# Nanobody mutants against a Clostridium DUF6673 protein

The target is a DUF6673 domain-containing protein from Clostridium.

Target sequence: MIINGVELKDLDILDLEVAEKYEKALKSVENISKKVQGMTIVESIKTQCNVIFKVFNDLFGEGTDKEVFGDKVNLMTCLKAFEELVSQVNTPNSEMKKMLDKYSSNRATRRSKK

Starting nanobody, numbered sequentially along the chain: QVQLVESGGGVVQTGDSLMLSCTVSGHPFGYNAMGWFRQTPRKQREFVAAIGLFGTLTIYGNSVKGRFTVSRDNAKNMVYLRMNSLKPEDTAVYFCAVAEWFYLDLDRPERYAYWGQGTQVTVSS

The two are predicted to dock like this:
Amino acid sequence: MIINGVELKDLDILDLEVAEKYEKALKSVENISKKVQGMTIVESIKTQCNVIFKVFNDLFGEGTDKEVFGDKVNLMTCLKAFEELVSQVNTPNSEMKKMLDKYSSNRATRRSKK
Amino acid sequence: QVQLVESGGGVVQTGDSLMLSCTVSGHPFGYNAMGWFRQTPRKQREFVAAIGLFGTLTIYGNSVKGRFTVSRDNAKNMVYLRMNSLKPEDTAVYFCAVAEWFYLDLDRPERYAYWGQGTQVTVSS
Repeated sequence: MIINGVELKDLDILDLEVAEKYEKALKSVENISKKVQGMTIVESIKTQCNVIFKVFNDLFGEGTDKEVFGDKVNLMTCLKAFEELVSQVNTPNSEMKKMLDKYSSNRATRRSKK
Repeated sequence: QVQLVESGGGVVQTGDSLMLSCTVSGHPFGYNAMGWFRQTPRKQREFVAAIGLFGTLTIYGNSVKGRFTVSRDNAKNMVYLRMNSLKPEDTAVYFCAVAEWFYLDLDRPERYAYWGQGTQVTVSS
């Protein structure tokens, strides 16, 4: 997959260990909005970027944050990279797409009405 | 302080196309994930579509996938829902919503902090 113009290995989200790491990573980003409430802009940038760096290192291995982001700590770059990650995991091969569609159908379109 | 205003609703025929717009104002930092939901009488609010901050993440409800397209113009603070091949089942009040800093579970209405008042779409046979 391509993240911030850098090629990374694809994630096999059907592998349990990979899926567990990915779910944990998504939850860590979910909680970040609460963590940054009341912070200065400097503290907020550091906190959000560091969480995203850890996401990439946990999923792809140590040093991945340096590979993708270099020495720059830029909030918009980090947020865009995270969105690209989620988008590319959500655009899977045909088998993963069938599973994800099934979850969406069960939650978003419980029942059609005539 | 945050205001969302939907527009573009109306009465159309089966098979027609329609584009909804949502203008967002008053939002600090101005750029969150956005969602579209719809509601008919006697049903819970149904997820229609969501789009990430940068437009690279799009998610669709199964009933609209392949027919609807969500897009955004961050320079104008606008989000769009293009609805093609409309069916009577698409008749509903359509709401746009702003997610509160989250990129997760964008198909869940509880992930959205601010909501518009909605625009009616009616698709006749």

All structures and binding effects here are computed, not measured, and may be mistaken.

## G52Q + G55D

The CDR2 mutant G52Q + G55D is predicted to bind more weakly than its parent, the starting nanobody. In the parent, G52 grazes target E83 and the G55 backbone hydrogen bonds to it. The mutant cannot be placed reliably on the target. New side chains may crowd the loop, and D55 would bring negative charge close to the glutamate, but either mutation could be responsible.

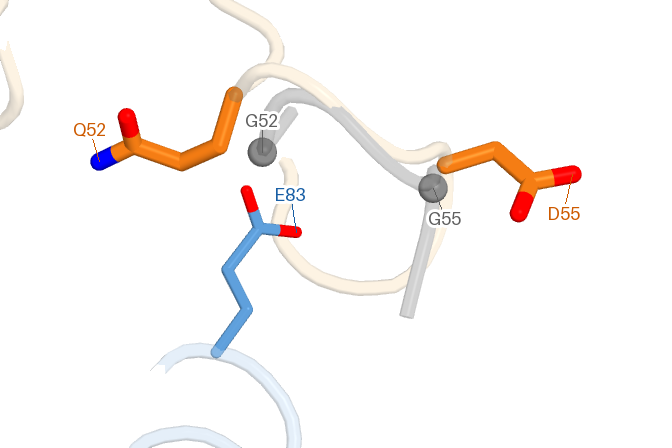
G52Q + G55D beside target E83, with old side chains in gray, new ones in orange and target residues in blue. Only one of the repeated predictions is pictured each time, with dashes for its possible hydrogen bonds; the text counts only contacts that most of the models share.

## L104K

With L104K in CDR3, predicted binding is essentially unchanged. The leucine rests against target L26 and E30, whereas the lysine only brushes E30. Losing the hydrophobic contact seems to cost little, and the positive charge finds no steady salt bridge. The parent stays.

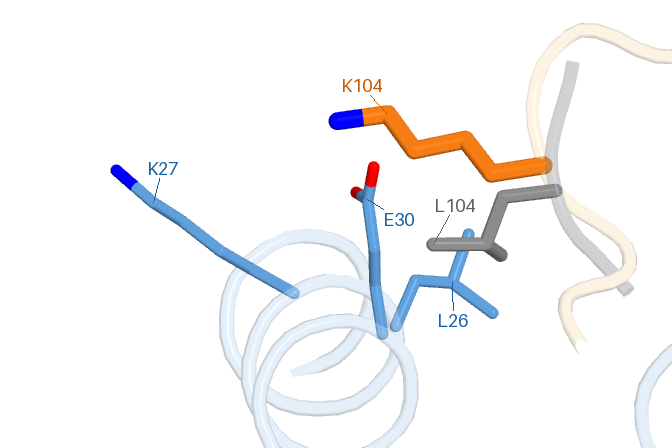
L104K with target L26, K27 and E30.

## W101F + A113D

Computed binding goes up with W101F + A113D, both in CDR3. W101 lies against target S33, and the smaller F101 reaches both S33 and K34. Position 113 makes no lasting contact as either alanine or aspartate.

The pose also moves. Nanobody Y31, in CDR1, now presses against target E83 and hydrogen bonds to it, while F102 replaces Y103 against target F82. This rearrangement may explain the gain, though neither mutation can be credited alone. The double mutant becomes the parent.

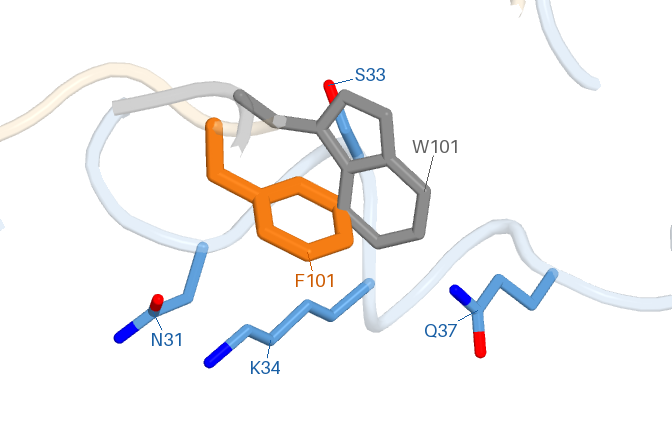
W101F with target N31, S33, K34 and Q37.

## G55D + T56L

The CDR2 pair G55D + T56L sharply reduces predicted binding. In the parent, the G55 backbone hydrogen bonds to target E83. T56 bonds to E83 through both backbone and side chain, bonds to target S87 through its backbone, and leans on target E84. The mutant's position on the target is uncertain. Leucine lacks the threonine hydroxyl, and aspartate adds an acid beside an acidic patch, so both are plausible causes. The pair is dropped.

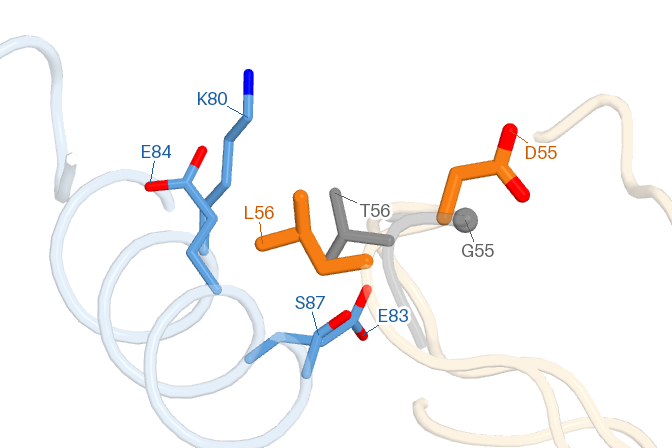
G55D + T56L laid onto the parent's pose, with target K80, E83, E84 and S87.

## F54Y

F54Y is a poorer predicted binder than the parent. The F54 ring in CDR2 nestles among target M76, L79, K80 and E83, and its backbone hydrogen bonds to E83. No dependable binding mode emerges for the tyrosine. Only a hydroxyl is added, which suggests that this largely nonpolar site has little room or no partner for it. F54 is kept.

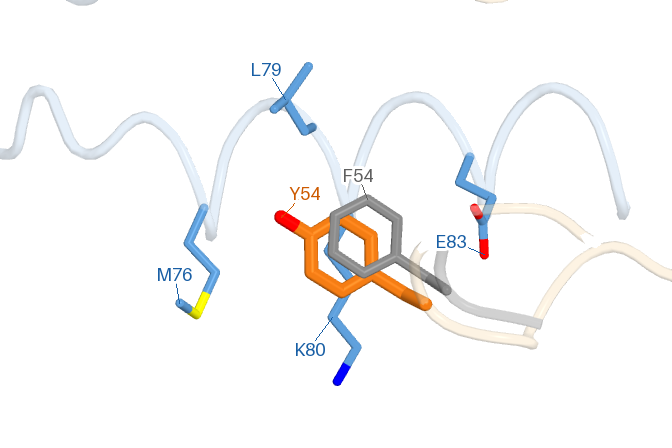
F54Y with target M76, L79, K80 and E83.

## L53V

Computed binding goes down steeply with L53V. Nanobody L53 contacts the target through a backbone hydrogen bond to E83, and the valine mutant has no well-defined pose. The contacts do not explain so large a loss, since valine has the same backbone groups. One possibility is that branching at the beta carbon disfavors the CDR2 shape that faces E83. L53 stays.

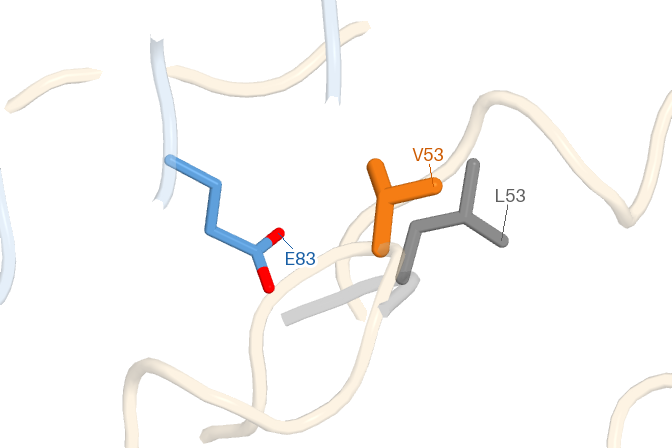
L53V beside target E83.

## F54L

F54L is predicted to bind much more weakly. The parent's ring spans target M76, L79, K80 and E83, while the leucine mutant cannot be positioned with any certainty. Leucine is hydrophobic too, but it is smaller and not flat, so the site appears to need the shape of the ring as well as its nonpolar character. The mutation is discarded.

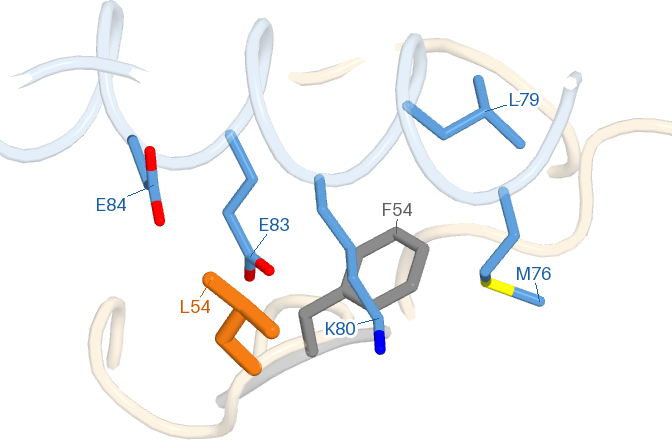
F54L with target M76, L79, K80, E83 and E84.

## F54H

With F54H, predicted binding is greatly reduced, and the modelled complex is again unreliable. Histidine keeps a flat ring, but a smaller and more polar one that is probably a poor partner for target M76 and L79. Together, the tyrosine, leucine and histidine mutants suggest that the site selects for size, shape and low polarity at once. The parent keeps F54.

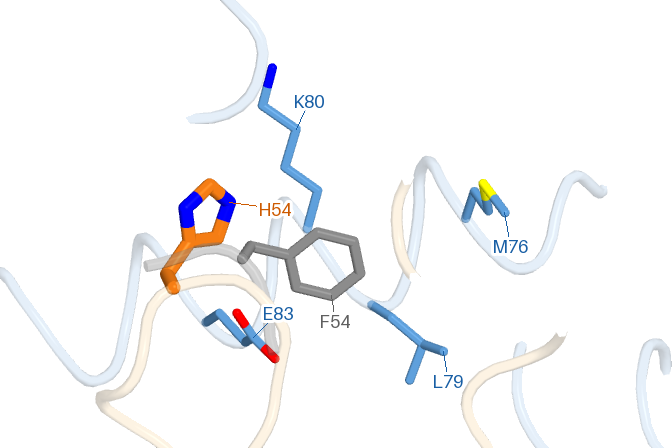
F54H with target M76, L79, K80 and E83.

## Y31R + Y103I

Y31R + Y103I is a far poorer predicted binder. In CDR1, Y31 lies against target L79 and E83 and hydrogen bonds to E83. In CDR3, Y103 only skims target E30 and K34. The mutant has no trustworthy pose to compare. Arginine could in principle pair with E83 but would give up the ring against L79. That makes Y31R a reasonable suspect, although Y103I may also contribute. Neither is carried forward.

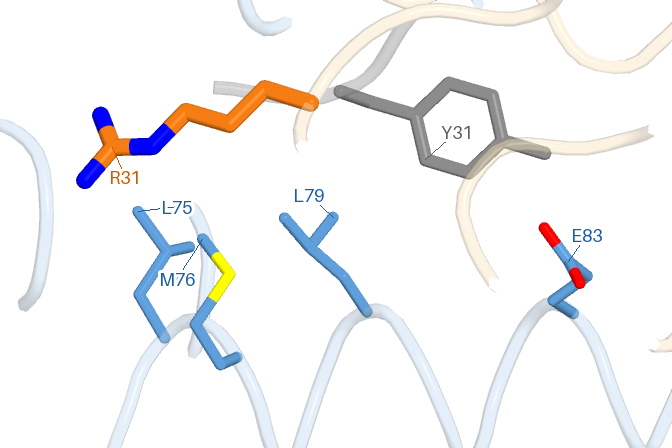
Y31R laid onto the parent's pose, with target L75, M76, L79 and E83.

## D113I

Computed binding goes down with D113I, although neither side chain holds a steady contact with the target. The pose changes: nanobody Y31 loses its hydrogen bond and packing with target E83, and F102 leaves target F82. Nanobody Y103 takes over at both target residues.

This largely undoes the rearrangement seen with W101F + A113D, even though F101 is still present. Position 113 therefore seems to act indirectly, perhaps by influencing how CDR3 folds. D113 is retained.

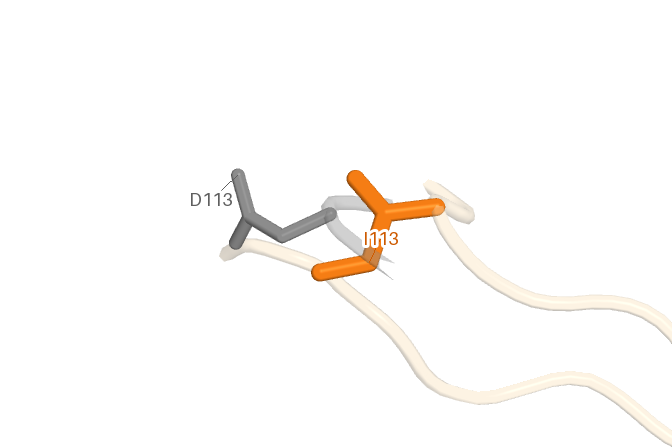
D113I, with no target residue near enough to be drawn.

## G52K + G55V

Predicted binding is strongly reduced by G52K + G55V. The parent's G52 sits at the edge of target E83 and the G55 backbone bonds to it, while the mutant finds no convincing placement. Offering the glutamate a lysine does not rescue the pair. Both mutants that replace these two glycines lose ground despite different chemistry, so the loop probably needs the space or backbone freedom of at least one of them. The parent is unchanged.

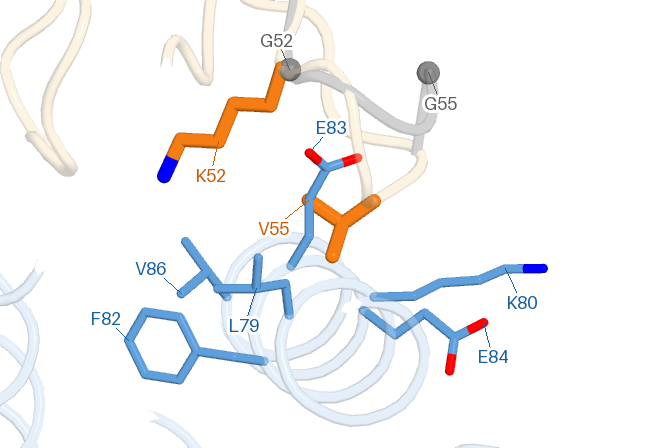
G52K + G55V laid onto the parent's pose, with target L79, K80, F82, E83, E84 and V86.

## F102K

The CDR3 mutant F102K is predicted to bind much more tightly. F102 lies against target F82 and V86, whereas K102 leaves that patch and only lightly touches target E30.

The larger changes are elsewhere. The pose shifts, nanobody F29 in CDR1 settles against target S44 and I45, and nanobody Y103 reaches target V29. The gain probably comes from this new seating, since the lysine itself makes so little contact, though its charge may suit the nearby glutamate. This mutant becomes the parent.

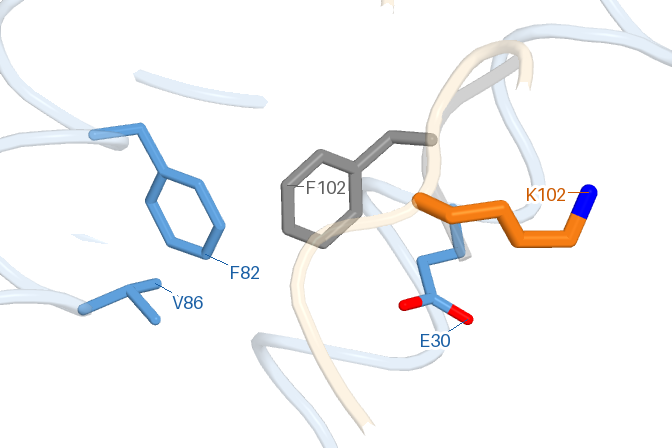
F102K with target E30, F82 and V86.

## Y103T

With Y103T, predicted binding is improved. In the current parent, Y103 spreads across target V29, F82, E83 and V86 and makes a backbone hydrogen bond to target E30. T103 keeps only the contacts with F82 and V86.

The contacts alone do not account for the gain. A compact side chain may fit this hydrophobic patch with less crowding and let neighboring residues settle. Y103T is carried forward into the new parent.

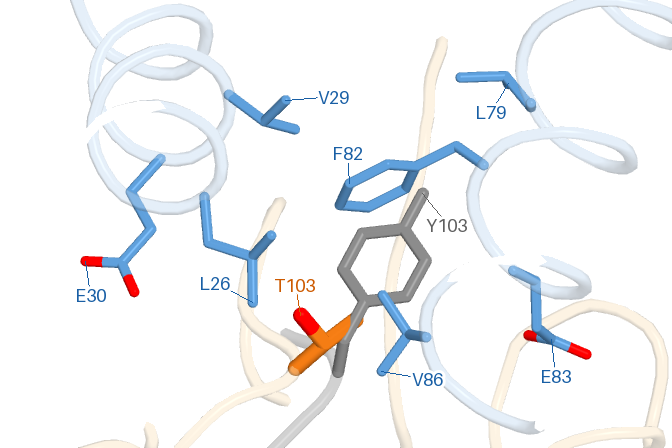
Y103T with target L26, V29, E30, L79, F82, E83 and V86.

## L53Q

Computed binding holds about level with L53Q. Glutamine preserves the backbone hydrogen bond that leucine makes to target E83, so position 53 does not appear to need a hydrophobic side chain. Like leucine, glutamine is unbranched at the beta carbon. That fits the backbone explanation for L53V, although valine was tested in an earlier parent. L53 remains.

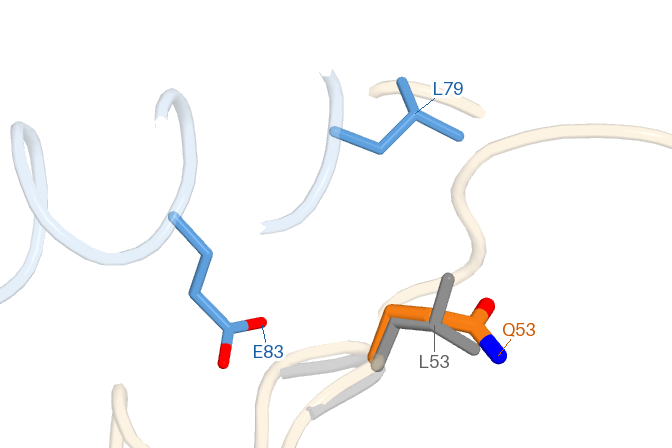
L53Q with target L79 and E83.

## L104R

L104R is about as good a predicted binder as the parent. Arginine keeps the leucine's contact with target L26 and adds a salt bridge to target E23, but it also comes close to the positive charge of target K27. Attraction and repulsion may cancel. With L104K also neutral, this position looks tolerant of long basic side chains without gaining from them. The parent keeps L104.

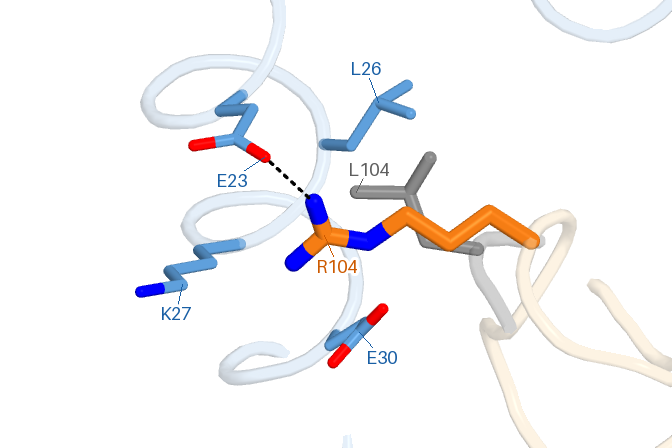
L104R with target E23, L26, K27 and E30.

## R111P

R111P leaves predicted binding largely unaffected. In CDR3, R111 forms a salt bridge with target E30, while proline has no persistent contact. The bridge thus seems dispensable, perhaps because water competes for both charges, or because proline compensates by stiffening the loop. The mutation is not adopted.

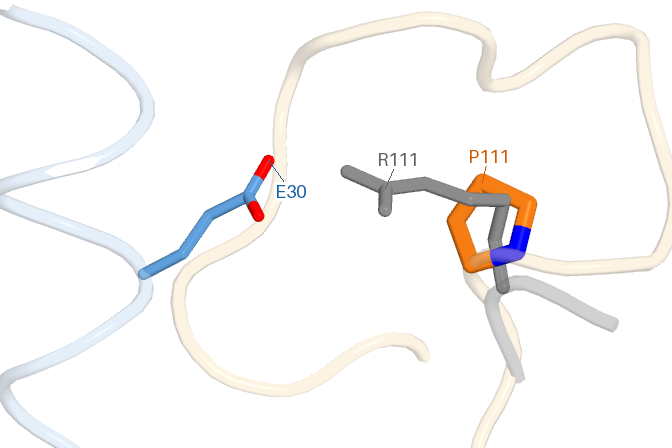
R111P with target E30.

## The final design

The best design overall carries W101F + F102K + Y103T + A113D, all in CDR3. It is predicted to bind far more tightly than the starting nanobody, and its interface is modelled with confidence.

Final sequence: QVQLVESGGGVVQTGDSLMLSCTVSGHPFGYNAMGWFRQTPRKQREFVAAIGLFGTLTIYGNSVKGRFTVSRDNAKNMVYLRMNSLKPEDTAVYFCAVAEFKTLDLDRPERYDYWGQGTQVTVSS

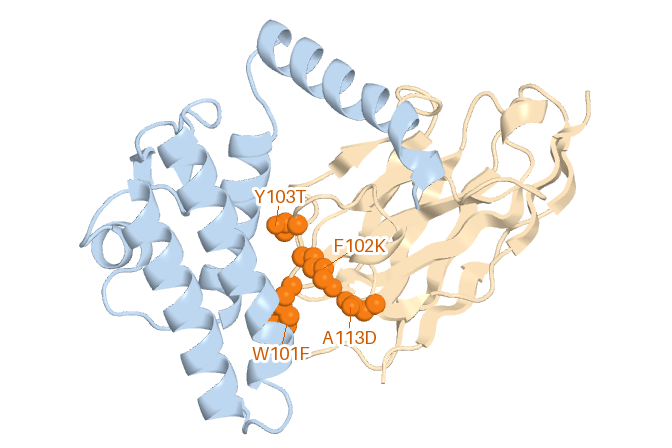
The whole final complex, with the target in pale blue, the nanobody in pale orange and the side chains that differ from the start as orange spheres.

## What the predictions favor

The predictions favor a binder built around target E83. The nanobody backbone from L53 to T56 hydrogen bonds to this glutamate, as do the side chains of Y31 and T56. Beside it, F54 covers target M76, L79 and K80, and L57 meets target V86. Phenylalanine is the preferred residue at 54, and position 53 accepts leucine or glutamine. G52, G55, T56 and Y31 are best kept, with the caveat that they were changed only in paired mutations.

Nonpolar contacts extend the interface. Nanobody F29 lies against target I41, S44, I45 and L75, and F101 against target V29, E30, I32, S33 and Q48. Lysine is favored over phenylalanine at 102, and a compact threonine over tyrosine at 103, facing target F82 and V86. Aspartate is preferred to isoleucine at 113, apparently for its effect on the pose.

The predictions argue against tyrosine, leucine or histidine at 54, valine at 53, and added bulk at the CDR2 glycines. Salt bridges alone offer little here, since gaining one at 104 or losing one at 111 hardly moves computed binding. The favored designs leave CDR2 intact around target E83 and adjust CDR3 so that the other loops can seat against the target helices.